# Substitutions in a nanobody against a Ciona FAS1 domain

A binder for this site on the FAS1 domain-containing protein of *Ciona intestinalis* had to cover exposed phenylalanines and aliphatic side chains while accommodating the arginines and aspartates beside them. Burying hydrocarbon is generally favorable, but stripping water from an unpartnered charge is costly.

Target sequence: MQRILDGDGDFTFFAPSNAAFERIPRHVRNRLFRKRQLLTRVIRFHLISGFSCSDKLQQRSYRHRTHLGGSVFTCPKKRGIFLGRKRKRLRAKVTESDIEASNGVIHAINNLLLPRKFKLLH

Starting nanobody: QVKLEESGGGLVQAGGSLRLSCAASGSALSLLIMGWFRQAPGKEREFVADIILLYGIAYYADSVKGRFTIYRDNYKNTVYLQMNSLKPEDTAVYYCNARRLTSPYDYWGQGTQVTVSS

Co-folded model of the target and the binder:
């Protein structure tokens, strides 16, 4: 039990599904999978601190700081919880929520969020 | 807080095979990457292979590509390195390495010796 008390703290991870990766251009996806540093940065862009279960995310819109830096936004709508890099462009939807992890919660999402710098990849 | 335990090293003739194991322990493990580095006498520690645990995507050093395979046990916090077609140049202490989802800091095992004789 001491390891839980000594851990990194709680997290929420918006995990892109395999389908989310397939929606991006094949050459971009191939570069992400070849370049570990790029994939790791993209993964951390989907990671925020603390437990943000679906009950919380359904109450209002939030701006979340990511472990890569910068922000992602979540917005509850009638059809579910949406998220994106900008408040007015919420390109991803939570498809499966509240997947339990040891020190966190995981939400599957149907689209990949790319940090601003990834436009330089093409 | 995270402890890594390697096993499976030993002495093998050139052309032979070994499988290394690395088990991670700790009650709140949120590991992002696990893999191996190696260090031969008089040389710097070098990357061998790692795997992104969530997606099963593996990365290899050029010197081992096609000969070594890293994979994960989906039911344990354990990764394996299958080393085939071993060469004397592969002789080194192999160290397990892990990095948490929430932290940039690396964790290291104590190492396991692999010796490939001609």
């Amino acid at each position: 039990m001491q390891r839980i008390l000594d851990g990194d703290g709680d997290f929420t991870f918006f995990a892109p599904s395999n389908a989310a990766f397939e929606r991006i251009p094949r050459h971009v996806r191939n570069r992400l999978f070849r370049k570990r540093q790029l994939l790791t940065r993209v993964i951390r862009f989907h990671l925020i601190s603390g437990f943000s279960c679906s009950d919380k995310l359904q109450q209002r819109s939030y701006r979340h700081r990511t472990h890569l830096g910068g922000s992602v936004f979540t917005c509850p709508k009638k059809r579910g919880i949406f998220l994106g890099r900008k408040r007015k462009r919420l390109r991803a939807k939570v498809t499966e929520s509240d997947i339990e992890a040891s020190n966190g919660v995981i939400h599957a999402i149907n689209n990949l969020l790319l940090p601003r710098k990834f436009k330089l990849l093409h | 807080q995270v402890k890594l335990e390697e096993s499976g090293g030993g002495l093998v003739q050139a052309g032979g095979s070994l499988r290394l194991s690395c088990a991670a322990s700790g009650s709140a493990l949120s590991l992002l990457i696990m893999g191996w580095f190696r260090q031969a006498p008089g040389k710097e520690r070098e990357f061998v292979a790692d795997i992104i645990l969530l997606y099963g995507i593996a990365y290899y050093a050029d010197s081992v590509k096609g000969r070594f395979t890293i994979y994960r046990d989906n039911y344990k916090n354990t990764v394996y390195l299958q080393m085939n077609s071993l060469k004397p140049e592969d002789t080194a202490v192999y160290y397990c390495n892990a990095r948490r989802l929430t932290s940039p800091y690396d964790y290291w095992g104590q190492g396991t010796q692999v010796t490939v004789s001609s």

All structures and binding outcomes here were computed, not measured. Numbering is sequential along each chain, without an antibody scheme. Each variant was made from the incumbent, the best design so far.

## Variant 1: I52Q and Y59L

In the binder's CDR2 loop, Ile52 grazed the target, while Tyr59 lay along target residues Phe33 to Arg36 and hydrogen-bonded to the Phe33 backbone. The predicted outcome was a large loss of binding. No reliable pose emerged, and neither substitution could be singled out.

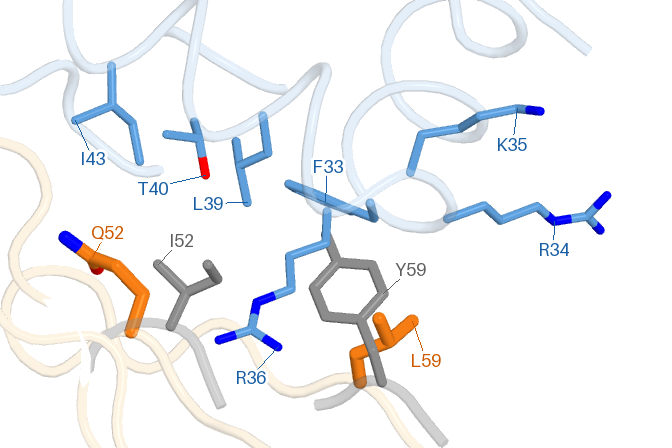
Y59L and I52Q near target Phe33, Arg36 and Leu39, with old side chains gray, new ones orange and target residues blue. These views use one predicted model apiece and draw its polar contacts as dashes; a bond that most other predictions lack is treated as absent in the text.

## Variant 2: Y55E and L101W

CDR2's Tyr55 contacted target Phe21 and Ile43 and hydrogen-bonded to the Pro16 backbone; CDR3's Leu101 touched target Phe11 and Leu47. With these substitutions, the modelled binder held the target far less firmly. Its placement was uncertain, but buried charge or crowding could have been responsible.

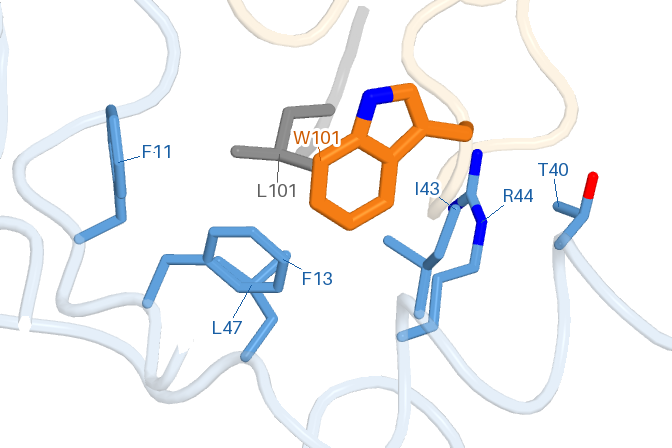
L101W, overlaid on the earlier pose, near target Phe11 and Leu47.

## Variant 3: S27Y, Y55D and S103W

CDR1's Ser27 brushed target Ser102, Tyr55 sat against target Phe21, and CDR3's Ser103 made a backbone hydrogen bond to target Arg44. This variant was flagged as probably far looser than the incumbent. It had no dependable pose, perhaps again because a carboxylate faced nonpolar surface.

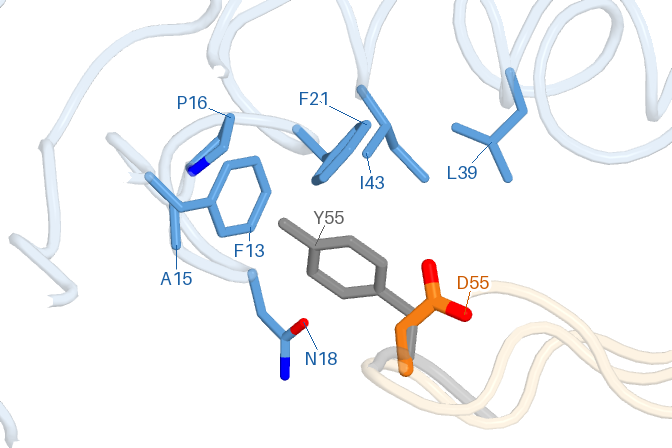
Y55D, overlaid on the earlier pose, near target Pro16, Phe21 and Ile43.

## Variant 4: L32I and P104R

CDR1's Leu32 rested on target Ile43, and CDR3's Pro104 skimmed target Arg44. With both substitutions present, predicted binding appeared enhanced, and this variant became the incumbent. Neither new residue made lasting contact, leaving the gain largely unexplained, although binder Tyr59 acquired a hydrogen bond to the backbone of the target's own Leu32.

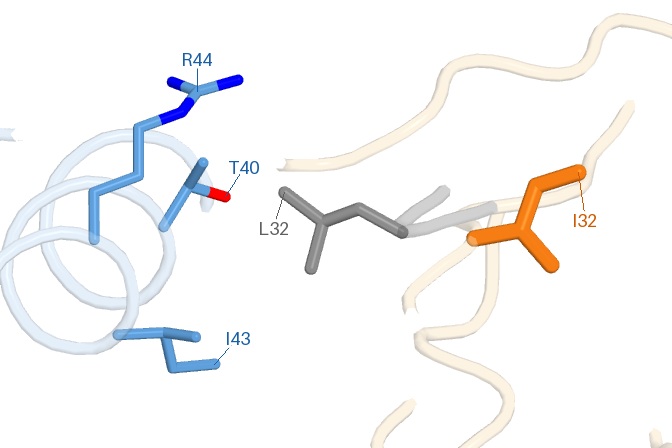
L32I near target Thr40, Ile43 and Arg44.

## Variant 5: Y55H and I57L

In CDR2, Tyr55 touched target Pro16, Phe21 and Ile43, and Ile57 touched target Phe33 and Leu39. The binder with these substitutions was predicted to underperform the incumbent badly. No pose was trustworthy; histidine's smaller, more polar ring may have suited this patch poorly.

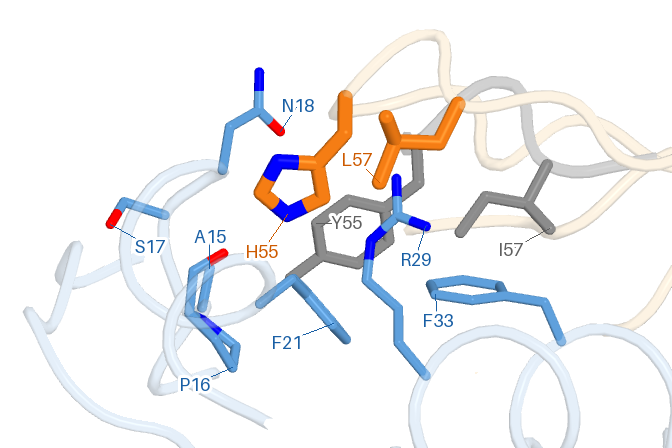
Y55H and I57L near target Pro16, Phe21 and Phe33.

## Variant 6: S30Q, L54G and T102I

CDR1's Ser30 touched target Phe11 and hydrogen-bonded to Ser102. CDR2's Leu54 covered target Phe13, and CDR3's Thr102 met target Phe11, Leu47 and His67. When introduced together, the substitutions impaired predicted binding. Gln30 only grazed target Ile106, Gly54 lost steady contact, and Ile102 lost target His67, so each could have contributed.

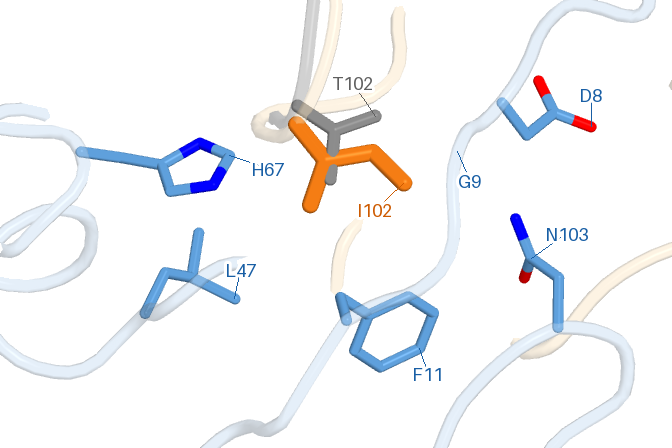
T102I near target Phe11, Leu47 and His67.

## Variant 7: S30F and R99E

Ser30 hydrogen-bonded to target Ser102 beside Phe11, while CDR3's Arg99 sat near the like-charged target Arg36. The computed outcome was a gain in binding, and both substitutions were kept. Phe30 traded the hydrogen bonding for packing against target Phe11, Phe13 and Ile106, and Glu99 formed a salt bridge with target Arg44. Added nonpolar burial, replacing repulsion with attraction, or both probably helped.

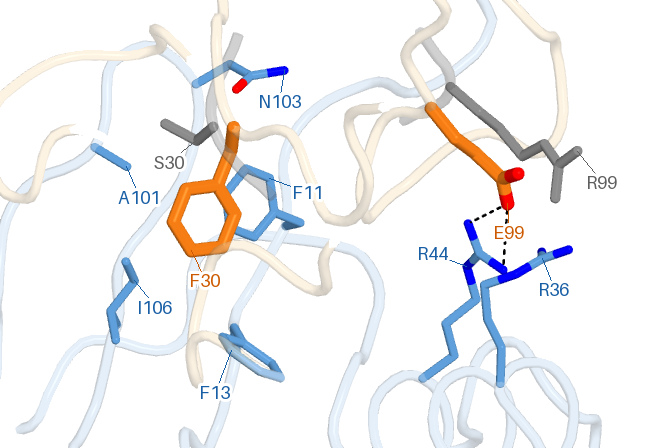
S30F and R99E with target Phe11, Phe13, Arg36, Arg44 and Ile106.

## Variant 8: A28T and I32L

In CDR1, Ala28 touched target Arg3 and made a backbone hydrogen bond to Ser102; Ile32 met target Thr40 and Ile43. With these substitutions, the modelled binder held the target about as firmly, and the incumbent stayed. Thr28 lost steady contact, while Leu32 kept isoleucine's partners. New packing of binder Leu101 against target Arg44 may have offset the loss.

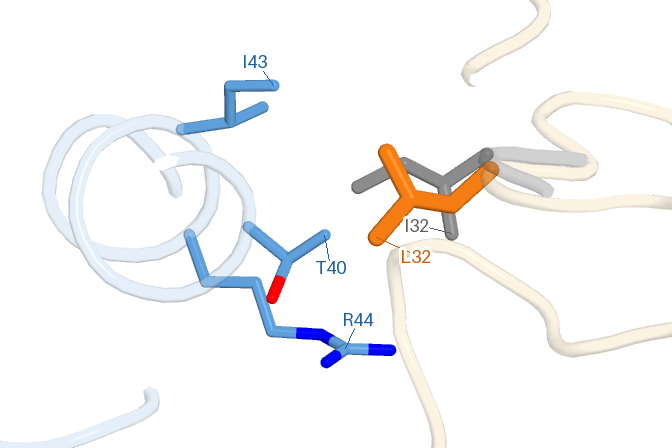
I32L near target Thr40 and Ile43.

## Variant 9: I32L, M34I and I57V

Ile32 contacted target Thr40 and Ile43, CDR1's Met34 had no steady target partner, and Ile57 lay against target Phe33 and Leu39. The prediction flagged this variant as probably tighter, making it the incumbent. Val57 kept the same partners, while Leu32 and Ile34 had no lasting ones. These contacts did not explain the gain, though CDR1 may have settled differently: its Ala28 and Leu31 now reached target Phe11.

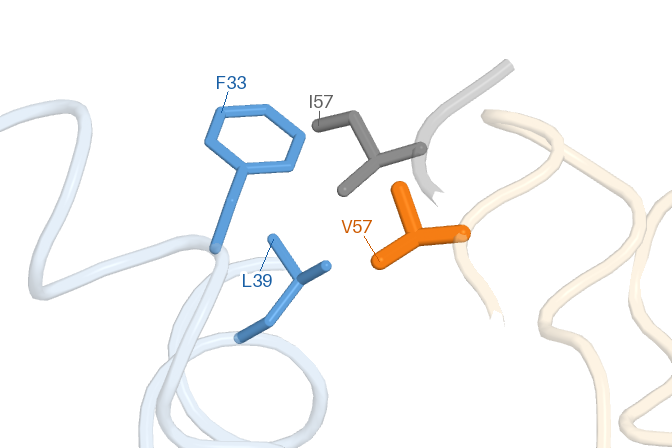
I57V beside target Phe33 and Leu39.

## Variant 10: I33L and Y105G

CDR1's Ile33 leaned on target Arg36, and CDR3's Tyr105 on target Asp6. In the presence of these substitutions, predicted binding appeared diminished. Leu33 scarcely reached the arginine, Gly105 lost contact, and the pose shifted, suggesting that one or both original side chains had helped seat the binder.

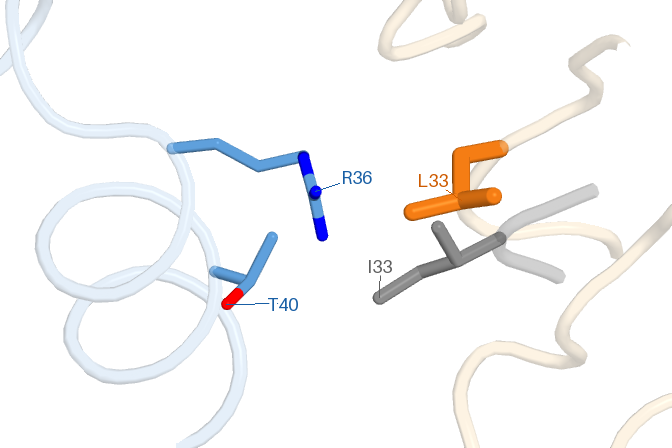
I33L near target Arg36 and Thr40.

## Variant 11: I33G and D106Q

Ile33 rested against target Arg36, whereas CDR3's Asp106 had no stable target contact. The substituted binder fell far below the incumbent in predicted binding. Neither new residue engaged the target, and binder Ala28 and Leu31 left target Phe11. Glycine may have loosened CDR1, though its effect was not isolated.

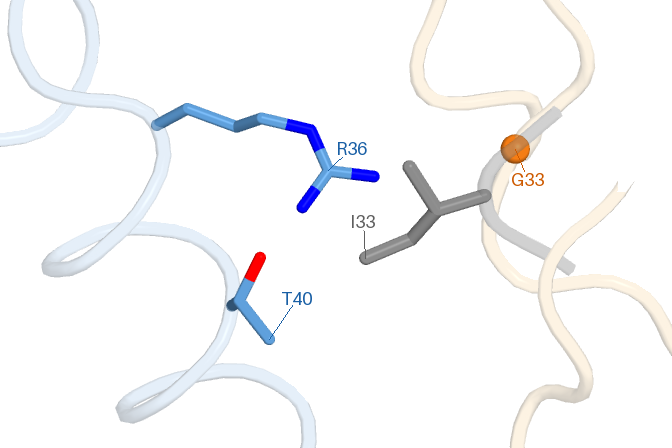
I33G near target Arg36 and Thr40.

## Variant 12: L101I and S103N

Leu101 by now packed against target Thr40, Ile43 and Arg44, and Ser103 hydrogen-bonded to the target's Asp6 backbone. Introducing these substitutions severely impaired computed binding. Ile101 lost target Thr40, Asn103 lost the hydrogen bond, and binder Glu99 lost its salt bridges to target Arg36 and Arg44. Even conservative changes apparently could disturb neighboring charge pairs.

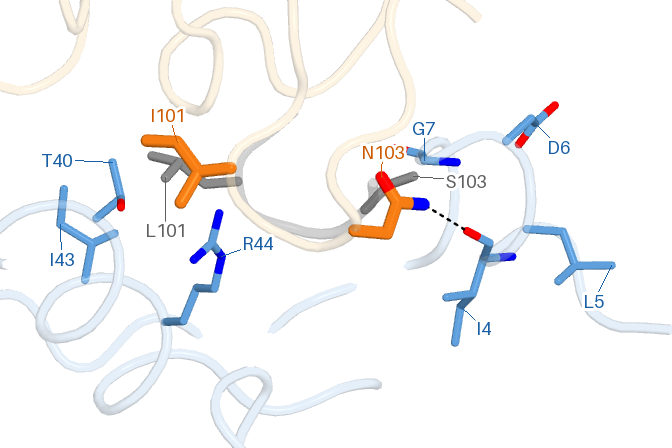
L101I and S103N near target Asp6, Thr40 and Arg44.

## Variant 13: L31E and Y55F

Leu31 covered target Phe11 and Leu47, while Tyr55 nestled among target Phe21, Phe33, Leu39 and Ile43. The predicted outcome was a large loss of binding, without a reliable pose. Glutamate facing hydrocarbon was a plausible cause, but removal of tyrosine's hydroxyl could also have mattered.

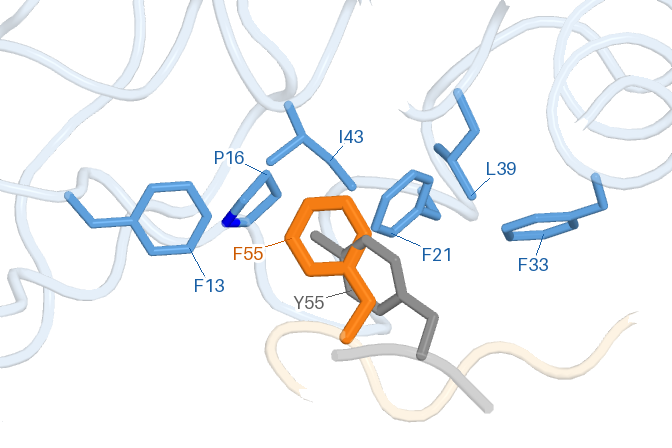
Y55F among target Phe21, Phe33, Leu39 and Ile43.

## Variant 14: L31V, D50Y and Y59E

Leu31 touched target Phe11 and Leu47, CDR2's Asp50 paired with target Arg36, and Tyr59 hydrogen-bonded to the target's Phe33 backbone. With these substitutions, the modelled binder held the target much less firmly. In a shifted pose, Val31 lost contact, Tyr50 took over the hydrogen bond, and Glu59 touched target Arg34. This apparently could not replace the lost salt bridge and packing.

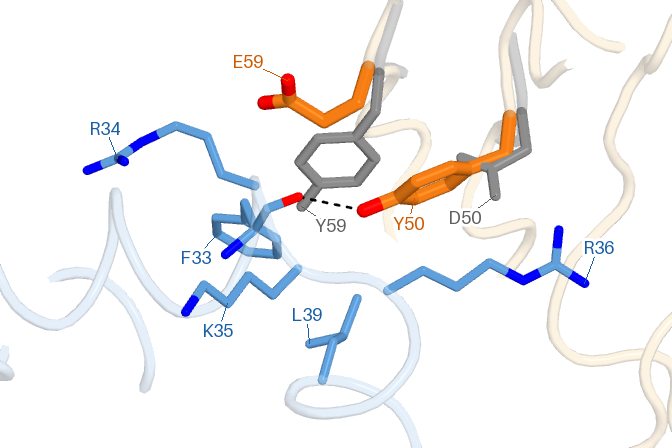
Y59E and D50Y near target Phe33, Arg34 and Arg36, with the old binder overlaid on the new pose.

## Variant 15: Y55H, T102L and Y107L

Tyr55 occupied the patch around target Phe21. Thr102 hydrogen-bonded with target Gly7 and His67, and CDR3's Tyr107 brushed target Asp6 and Asp8. The prediction flagged this variant as probably far looser. No dependable pose emerged; the echo of variant 5 cast suspicion on histidine without isolating it.

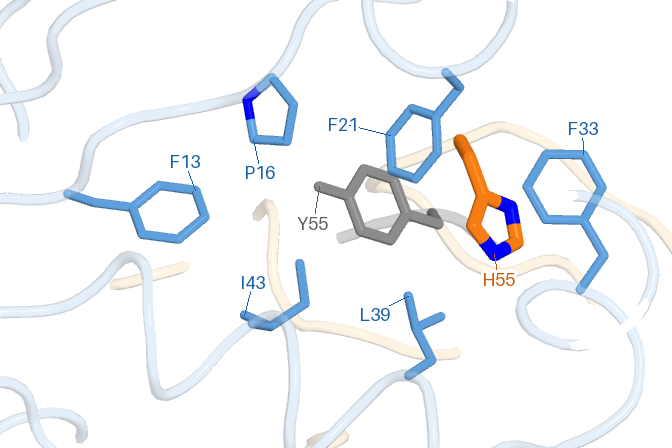
Y55H near target Phe21, Phe33, Leu39 and Ile43.

## Variant 16: A28F and L54W

Ala28 contacted target Phe11 and Ser102, and Leu54 met target Phe13 and Ile43. With both substitutions present, modelled binding appeared diminished. Phe28 found no steady partner, while Trp54 reached target Phe13, Ala15 and Ile106. Binder Leu31 and Ile33 lost packing, suggesting that the added bulk displaced CDR1.

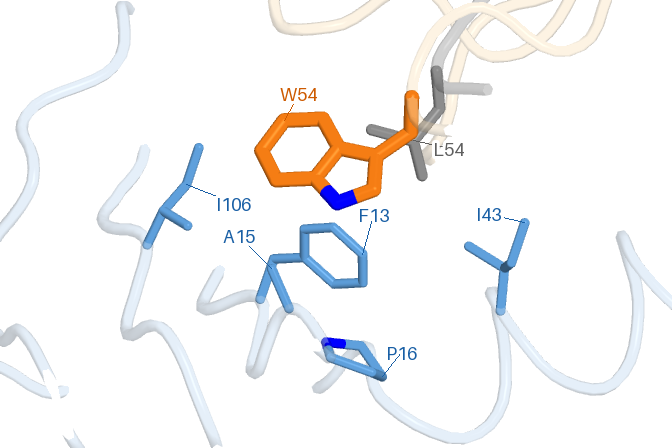
L54W near target Phe13, Ala15 and Ile106.

## Variant 17: I33A and L101F

Ile33 lay against target Arg36, and Leu101 against target Thr40, Ile43 and Arg44. Once introduced, these substitutions impaired predicted binding. Ala33 hardly reached the arginine, and Phe101 packed against target Phe13, Ile43 and Leu47. The ring may have competed with binder Leu31, which lost its hold on target Phe11 and Leu47.

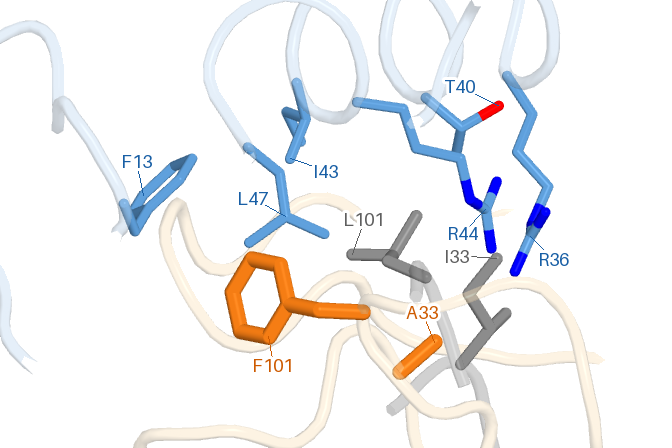
L101F and I33A near target Phe13, Arg36, Ile43 and Leu47.

## What the target wants from a binder

Variant 9 was the overall best, with predicted binding far better than the start. It carried S30F, M34I, I57V, R99E and P104R, with position 32 restored to leucine.

Final sequence: QVKLEESGGGLVQAGGSLRLSCAASGSALFLLIIGWFRQAPGKEREFVADIILLYGVAYYADSVKGRFTIYRDNYKNTVYLQMNSLKPEDTAVYYCNAERLTSRYDYWGQGTQVTVSS

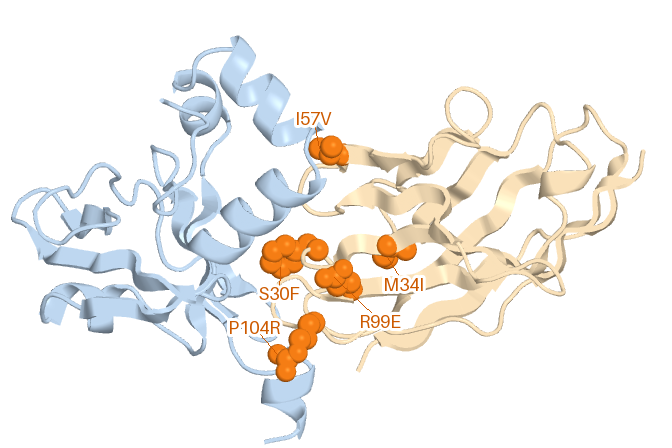
The final complex, with the target pale blue, the binder pale orange and side chains that differ from the start as orange spheres.

Because substitutions always came in groups, preferences at single positions remain inferences. The predictions favored nonpolar coverage: binder Phe30, Leu31 and Leu54 over the target surface around Phe11 and Phe13, Tyr55 and Val57 against target Phe33 and Leu39, Ile33 beside target Arg36, and Leu101 along the target helix bearing Ile43.

They also favored complementary charges, with binder Asp50 and Glu99 facing the target's Arg36 and Arg44 region and binder Arg100 facing target Asp8. Binder Tyr59, Thr102 and Ser103 supplied hydrogen bonds to the target backbone.

The predictions disfavored variants that replaced binder Tyr55 or Tyr59, put acids against nonpolar patches, reduced packing residues to glycine or alanine, or introduced large rings at binder positions 28, 50, 54 or 101.